# An antibody Fv against an HPt domain

The starting design was an antibody Fv modeled against an HPt domain-containing protein from a Lachnospiraceae bacterium. All structures and binding effects here are computed estimates, untested by experiment.

Target: MEGFDFLNQDTGLEYCGGDEEIYREVIEGYLEEDRRAELAGYYEAGDLANYRIVAHAIKSTSLTIGAVELSEKAKALELAAADGDEDFVRTHNDEMVAMYSDILNKIQEAL

Starting design: VH: EVQLQESGAELMKPGASVKISCKATGYDLSDYYTEWIKQRPGHSLEWIGEIDNFDGSTYYNEKVKGKVTFTADASSNTAYMQLSSLTSEDSAVYYCARDTYTTSYWGQGTTLTVSS VL: DIELTQSPATLSVTPGDSVSLSCRASQSVRKLLHWYQQKSHESPRLLIKYATVLASGIPSRFSGSGSGTDFTLSINSVETEDFGVYFCQQTYSINHTFGGGTKLDIK

Predicted complex (target, then binder):
Amino acid sequence: MEGFDFLNQDTGLEYCGGDEEIYREVIEGYLEEDRRAELAGYYEAGDLANYRIVAHAIKSTSLTIGAVELSEKAKALELAAADGDEDFVRTHNDEMVAMYSDILNKIQEAL
Amino acid sequence: EVQLQESGAELMKPGASVKISCKATGYDLSDYYTEWIKQRPGHSLEWIGEIDNFDGSTYYNEKVKGKVTFTADASSNTAYMQLSSLTSEDSAVYYCARDTYTTSYWGQGTTLTVSS
Amino acid sequence: DIELTQSPATLSVTPGDSVSLSCRASQSVRKLLHWYQQKSHESPRLLIKYATVLASGIPSRFSGSGSGTDFTLSINSVETEDFGVYFCQQTYSINHTFGGGTKLDIK
């Protein structure tokens, strides 16, 4: 798909049965499910249990569209939160959110 | 302490099915992933796939599509891998892992031998 | 599938030598490349995650470098417990593939 070289499109298309029209629809749905505000709320509250749930959602939806690096950063944070590792979450949250913001902006520009 | 205990060695005939278990202790399985890895004698590691125990989603290596099924049982804190229609190509050591590279906890391996 | 080619297949060294093991990917995996050690009759052990990050409990004589398609595992001053097989793995694609391994033998 033209303009989406920042995604692993092989991964995303595999989830969509190779159908580019479905893949585009899934990418559009990804924009609508922007979870940055929800994540930030739990992060600021120190609510690791709910932070983990939102980070897991970001991991799963990012993988489905082929945003594999973002998916891996979200997975690391999800599992750190599950372990109660507040220091890891505090240290790495901003990097993941920055990548998430960059991916969302790039998608919006390419659509 | 995090540990993964796999079921014991299996000797099976071609065409049969087998279910390998991976019991987790020291953590709640439902909060993590389970990955499964195959290693044939004299060969490299082969990723079979994973189950996301939080939502039940599964991801399989294309090469094992239709041969392998992952499940998990929260009440026993145990993950399972079922292999069907066994052939000699399925003879290997099978590892489970909580995940291989994020937190990296591995089971001890289950040896499966398929012979006629 | 993303193919990982490890070289050399076997490396014979004397304890105290410093060595480098190569892993090359058939396409870019960015930094989603991990290194494992496996000793005879044991489960693999994570050494390096995300190309460069030393795993918990791994000695500092191990280090990783690279991104994209070319990756290196380095062992500074090999010790007797370091002999075994080393595998790289990519997690950039759905199918997490491993390299064929490099066997580190005592000379």

Binder residues are marked HC (heavy chain) or LC (light chain), and unmarked residues are the target's. Numbering is sequential along each chain.

The Fv lay across a largely helical surface. HC CDR-H1 reached from R52 to D83, CDR-H2 covered H56, and CDR-H3 met E72, L79 and D83. The LC rested on V68, E69 and E72, extending to N8 and Y15. Each variant was built on the template, the best design so far, and compared with it.

## HC Y32E and Y33M

These swaps yielded a binder predicted to grip the target far less firmly. HC Y32 had rested on L79 and hydrogen-bonded to D83, while HC Y33 had lain against K59, K75, E78 and L79, hydrogen-bonding to E78. The variant could not be placed reliably. Losing both rings and bringing an acid toward D83 were plausible causes.

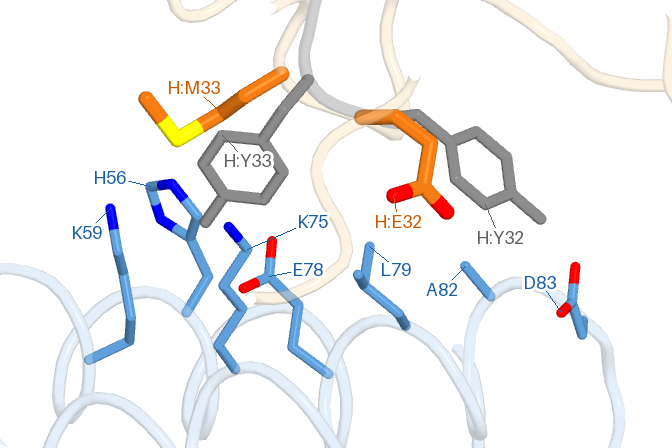
HC Y32E and Y33M are overlaid on the template's pose near E78, L79 and D83, with old side chains gray, new ones orange and target residues blue. Each close-up shows one of several predicted models, with close polar atoms joined by dashes; the text goes by what most predictions agree on, which may be fewer bonds.

## HC D52Y and F54Y

The predicted outcome was a strongly destabilized complex. HC Y52 traded the aspartate's hydrogen bond to H56 for packing there and a bond to E78, while HC Y54 lost the phenylalanine's hold on R52 and H56. The pose shifted, breaking the HC R98 salt bridge to D83, perhaps because of the added bulk.

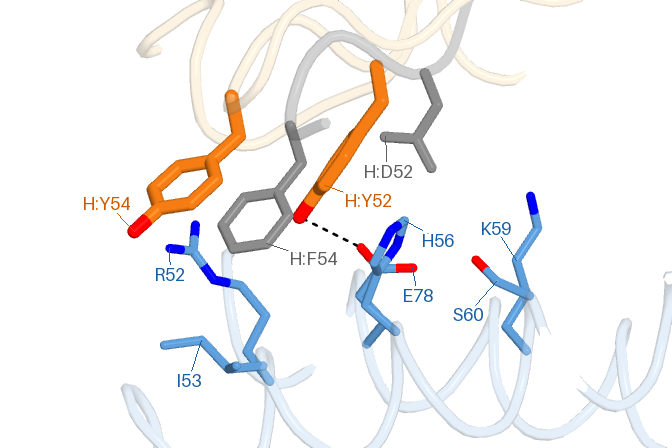
HC D52Y and F54Y are shown with R52, H56 and E78.

## HC D31N

This swap made the Fv a better predicted binder, and it became the template. In CDR-H1, asparagine kept the backbone hydrogen bond to R52 but gave up the salt bridge, and HC Y32 gained a bond to the A82 backbone. An exposed salt bridge can be worth little, and a neutral residue may have suited this acid-rich face better.

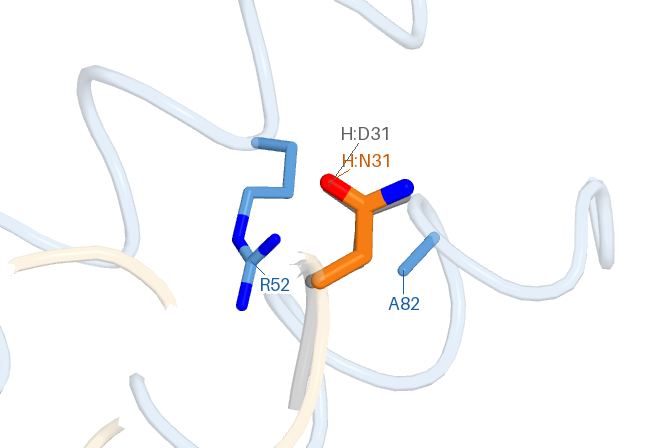
HC D31N is shown with R52 and A82.

## LC R30Y and L32M

This CDR-L1 pair appeared to enhance modeled binding and was carried forward. LC Y30 gave up the arginine's salt bridge to E69 and made no lasting contact, while LC M32 covered V68, E69 and E72 as leucine had. HC Y32 lost its new bond, and HC Y101 moved from E72 onto A76, L79 and A80. That nonpolar seat for the ring may explain the gain.

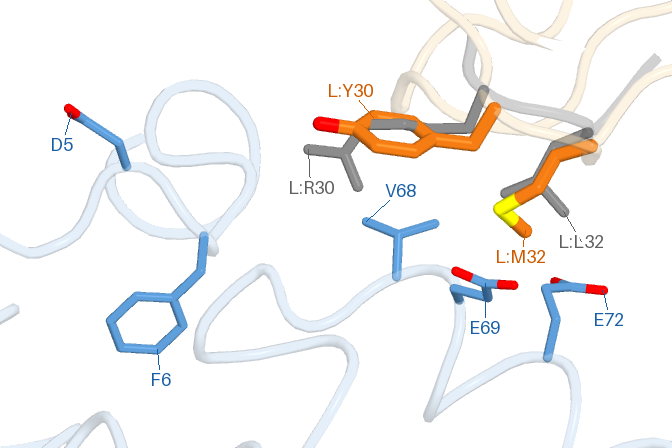
LC R30Y and L32M are shown with V68, E69 and E72.

## HC N31D and LC M32L

These reversions gave a much weaker predicted grip. HC D31 regained its salt bridge to R52, and LC L32 touched the same residues as methionine. However, HC Y101 left the nonpolar patch for E72, a retreat that may have been costly.

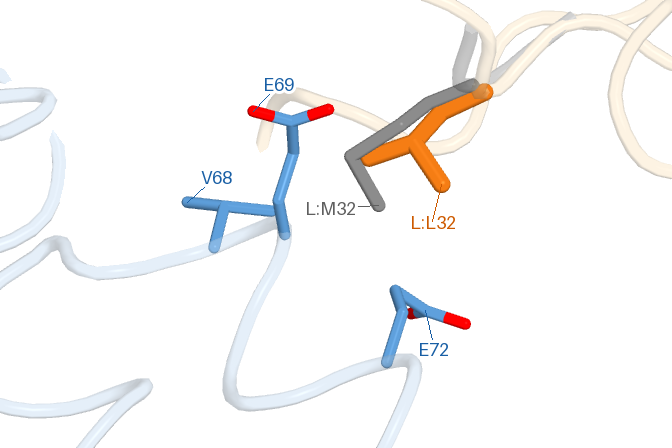
LC M32L is shown with V68, E69 and E72.

## HC D99S

The computed effect was severe destabilization. HC D99, in CDR-H3, had formed a salt bridge with K75, and with serine no dependable pose emerged. This suggested that K75 needed a charged partner.

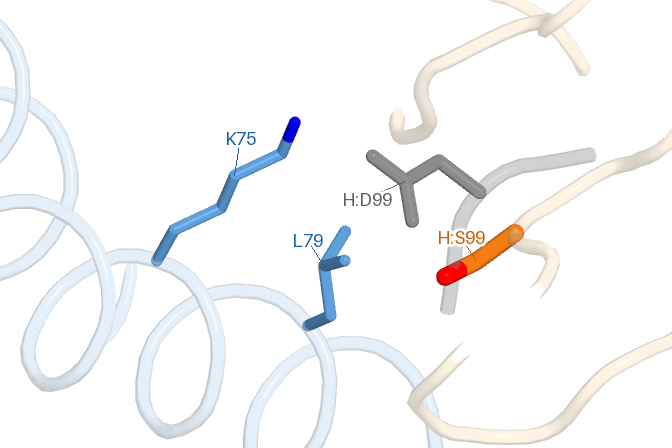
HC D99S is shown with K75 and L79.

## HC D55S

This swap made the Fv a far poorer predicted binder. Aspartate had leaned on H56, which serine only grazed. Despite new hydrogen bonds to E14 and the D83 backbone elsewhere, HC Y101 again left its patch for E72. In this template, that rearrangement may have mattered more than the local loss.

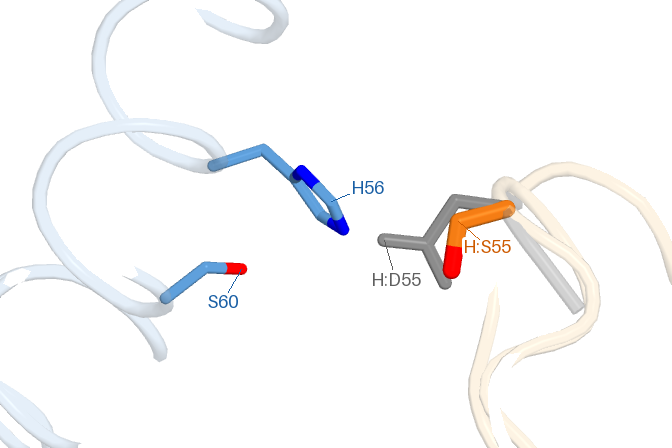
HC D55S is shown with H56 and S60.

## HC T100M and LC Y92H

These swaps appeared to impair modeled binding heavily. HC T100 had only brushed L79, whereas LC Y92 had lain against N8 and V68, with a backbone hydrogen bond to N8. The new pose was uncertain, so either a crowded CDR-H3 or the smaller CDR-L3 ring could have been responsible.

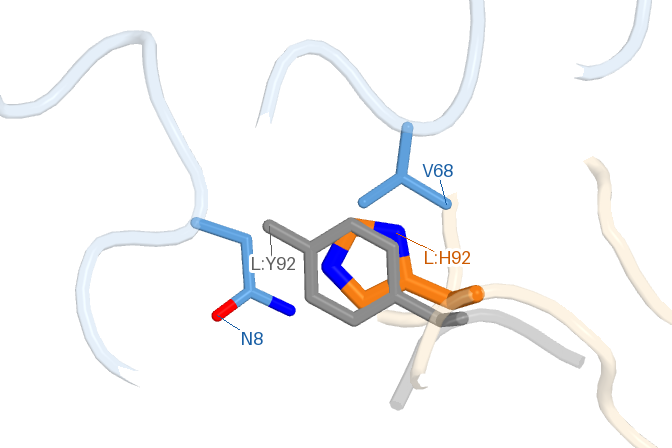
LC Y92H is overlaid on the template's pose near N8 and V68.

## HC T58V

Valine here yielded a much looser predicted grip. Neither side chain at this CDR-H2 position made lasting contact with the target, so the contacts did not explain the loss.

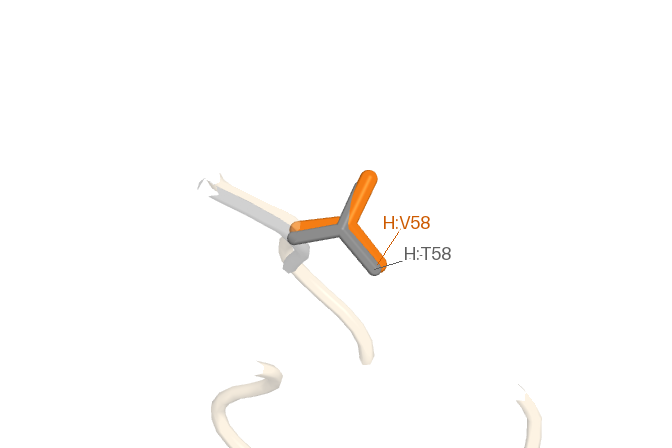
HC T58V is shown with no target residue close enough to draw.

## HC T102W

This swap was predicted to destabilize the complex greatly. HC T102 had sat against F88, and the tryptophan variant found no reliable placement. The large indole probably did not fit.

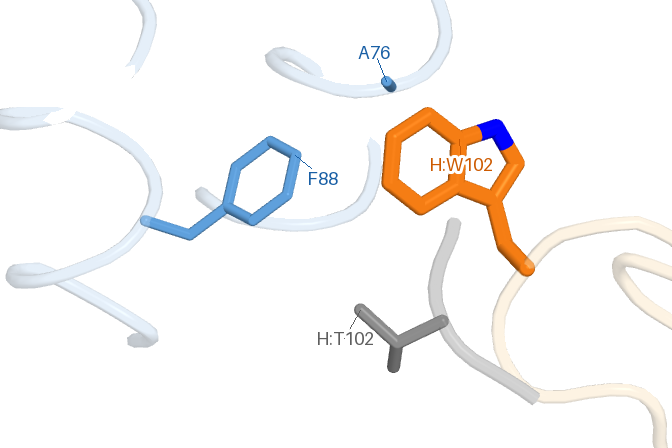
HC T102W is overlaid on the template's pose near A76 and F88.

## HC Y33E and LC M32Y

Together these made a far worse predicted binder, with an uncertain pose. HC Y33 had hydrogen-bonded to K59 and E78 while covering K75 and L79. Glutamate may have been repelled by E78, or the LC tyrosine may have crowded V68, E69 and E72.

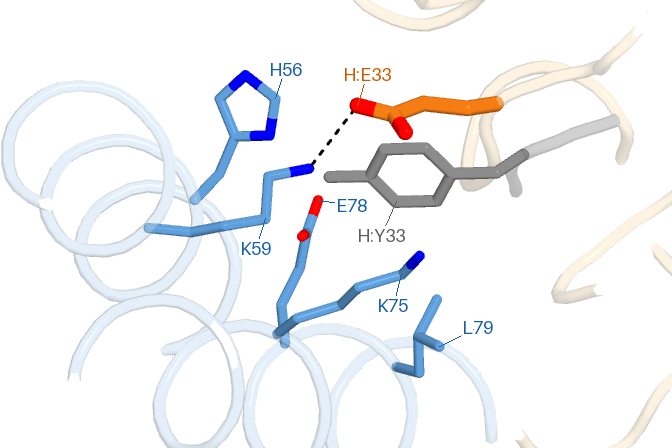
HC Y33E is shown with K59, K75, E78 and L79.

## HC F54T

Modeled binding suffered greatly with this swap. The phenyl ring had lain against R52 and H56, and the threonine variant could not be docked with confidence. A short polar side chain presumably could not cover those flat groups.

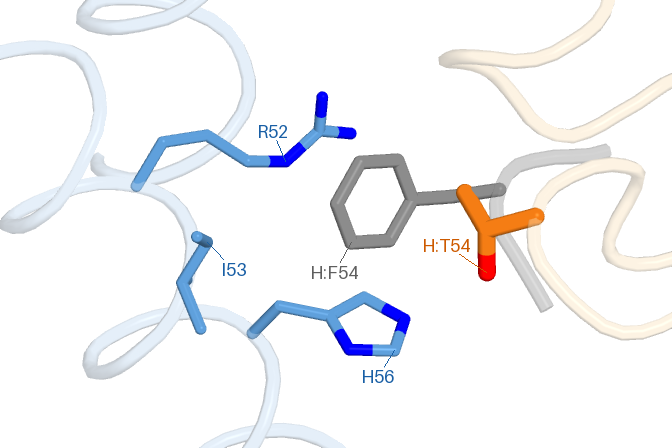
HC F54T is overlaid on the template's pose near R52, I53 and H56.

## HC N31Y and Y33R

This pair gave a far weaker predicted grip and no trustworthy pose. Tyrosine added bulk where HC N31 had bonded to R52 through its backbone. Arginine replaced the HC Y33 ring with a positive charge near K59 and K75, a likely source of repulsion.

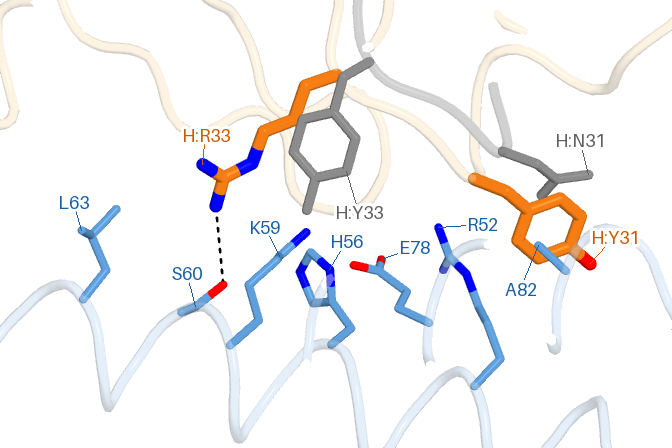
HC N31Y and Y33R are shown with R52, K59 and E78.

## HC N31D, F54M and D99E with LC M32L

These swaps destabilized the computed complex, though not drastically. HC D31 restored the R52 salt bridge, and HC M54 kept contact with R52 and H56. HC E99 lost the K75 salt bridge and only brushed L79, while LC L32 touched V68 and E72 but not E69. HC Y101 stayed on its patch, perhaps limiting the damage.

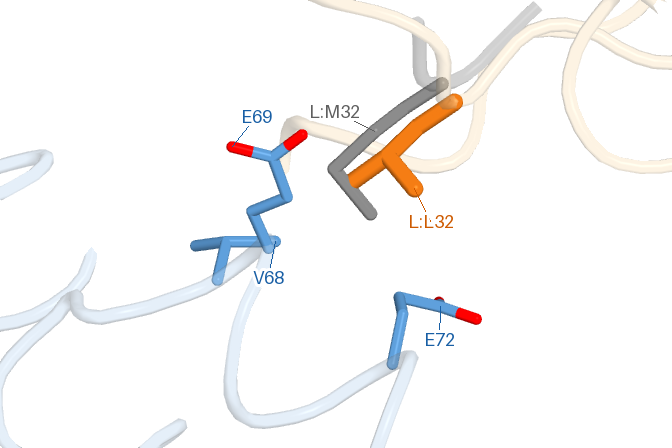
LC M32L is shown with V68, E69 and E72.

## HC N53H and D55S with LC M32L and S93G

This combination made a better predicted binder and became the template. HC H53, like asparagine, made no lasting contact, and HC S55 loosened contact with H56 as HC D52 settled against it. LC L32 covered the same residues as methionine, LC G93 grazed N8 and T11 as serine had, and LC Y30 reached E69.

No single swap could be credited. HC D55S and LC M32L had both appeared in losing variants, so their effects evidently depended on context. Here HC Y101 kept its nonpolar seat.

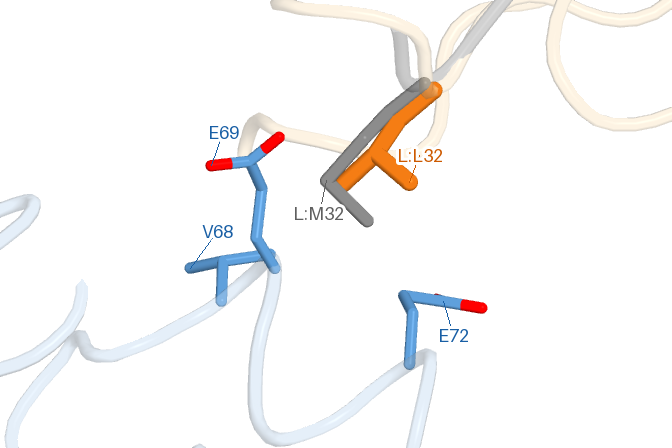
LC M32L is shown beside V68, E69 and E72.

## HC Y32Q and Y59W with LC Y50F and Y92F

These swaps appeared to impair modeled binding severely. HC Q32 kept the hydrogen bond to D83 but lost the ring's packing, including on L79 and A82. HC W59 left L63 and only skimmed Y15. LC F50 remained marginal near E72, and LC F92 retained its packing but lost the backbone bond to N8. The losses probably added up.

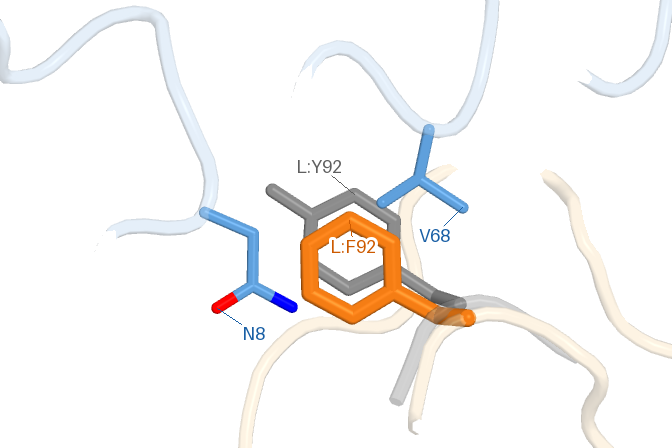
LC Y92F is shown with N8 and V68.

## LC Y30K, L32F, T91R and Y92F

This set yielded a much weaker predicted grip. LC K30 scarcely reached E69, LC F32 lost V68, and LC F92 again lacked the bond to N8. Where threonine had grazed V68 and E72, LC R91 brought positive charge near K75, which was probably unfavorable.

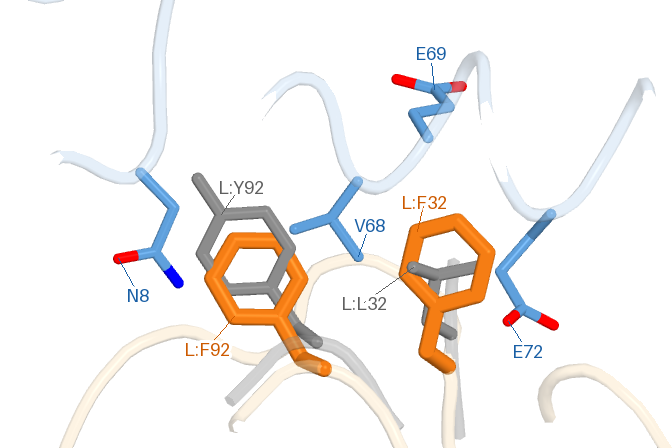
LC L32F and Y92F are shown with N8, V68, E69 and E72.

## What the target favors

The best design carried HC D31N, N53H and D55S with LC R30Y and S93G, while LC position 32 had returned to leucine. It was predicted to bind far better than the start, with a confidently modeled interface.

Final design: VH: EVQLQESGAELMKPGASVKISCKATGYDLSNYYTEWIKQRPGHSLEWIGEIDHFSGSTYYNEKVKGKVTFTADASSNTAYMQLSSLTSEDSAVYYCARDTYTTSYWGQGTTLTVSS VL: DIELTQSPATLSVTPGDSVSLSCRASQSVYKLLHWYQQKSHESPRLLIKYATVLASGIPSRFSGSGSGTDFTLSINSVETEDFGVYFCQQTYGINHTFGGGTKLDIK

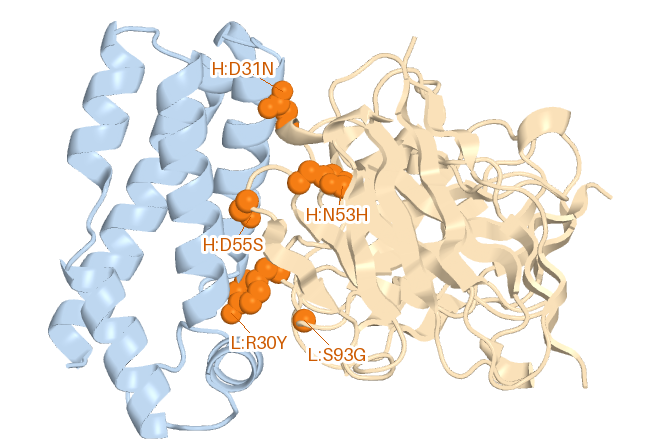
The final complex shows the target in pale blue, the binder in pale orange and side chains changed from the start as orange spheres.

The predictions favored aromatic rings at the core: HC Y32 on L79 and D83, HC Y33 between K59 and E78, HC F54 on R52, I53 and H56, and HC Y101 over A76, L79, A80 and F88. Around them, they favored HC Y59 on Y15 and L63, LC Y92 on N8 and V68, and leucine or methionine at LC position 32.

Charge pairing was favored selectively. HC D99 appeared important, and in the final model HC E50 paired with K75, HC R98 with D83 and HC K65 with E14. The starting salt bridges to R52 and E69 were dispensable, and neutral asparagine was preferred at HC position 31.

The predictions argued against replacing the core rings, putting tryptophan at HC position 102 or valine at HC position 58, and bringing positive charge near K75. Several of these preferences came from combined swaps and remained inferences.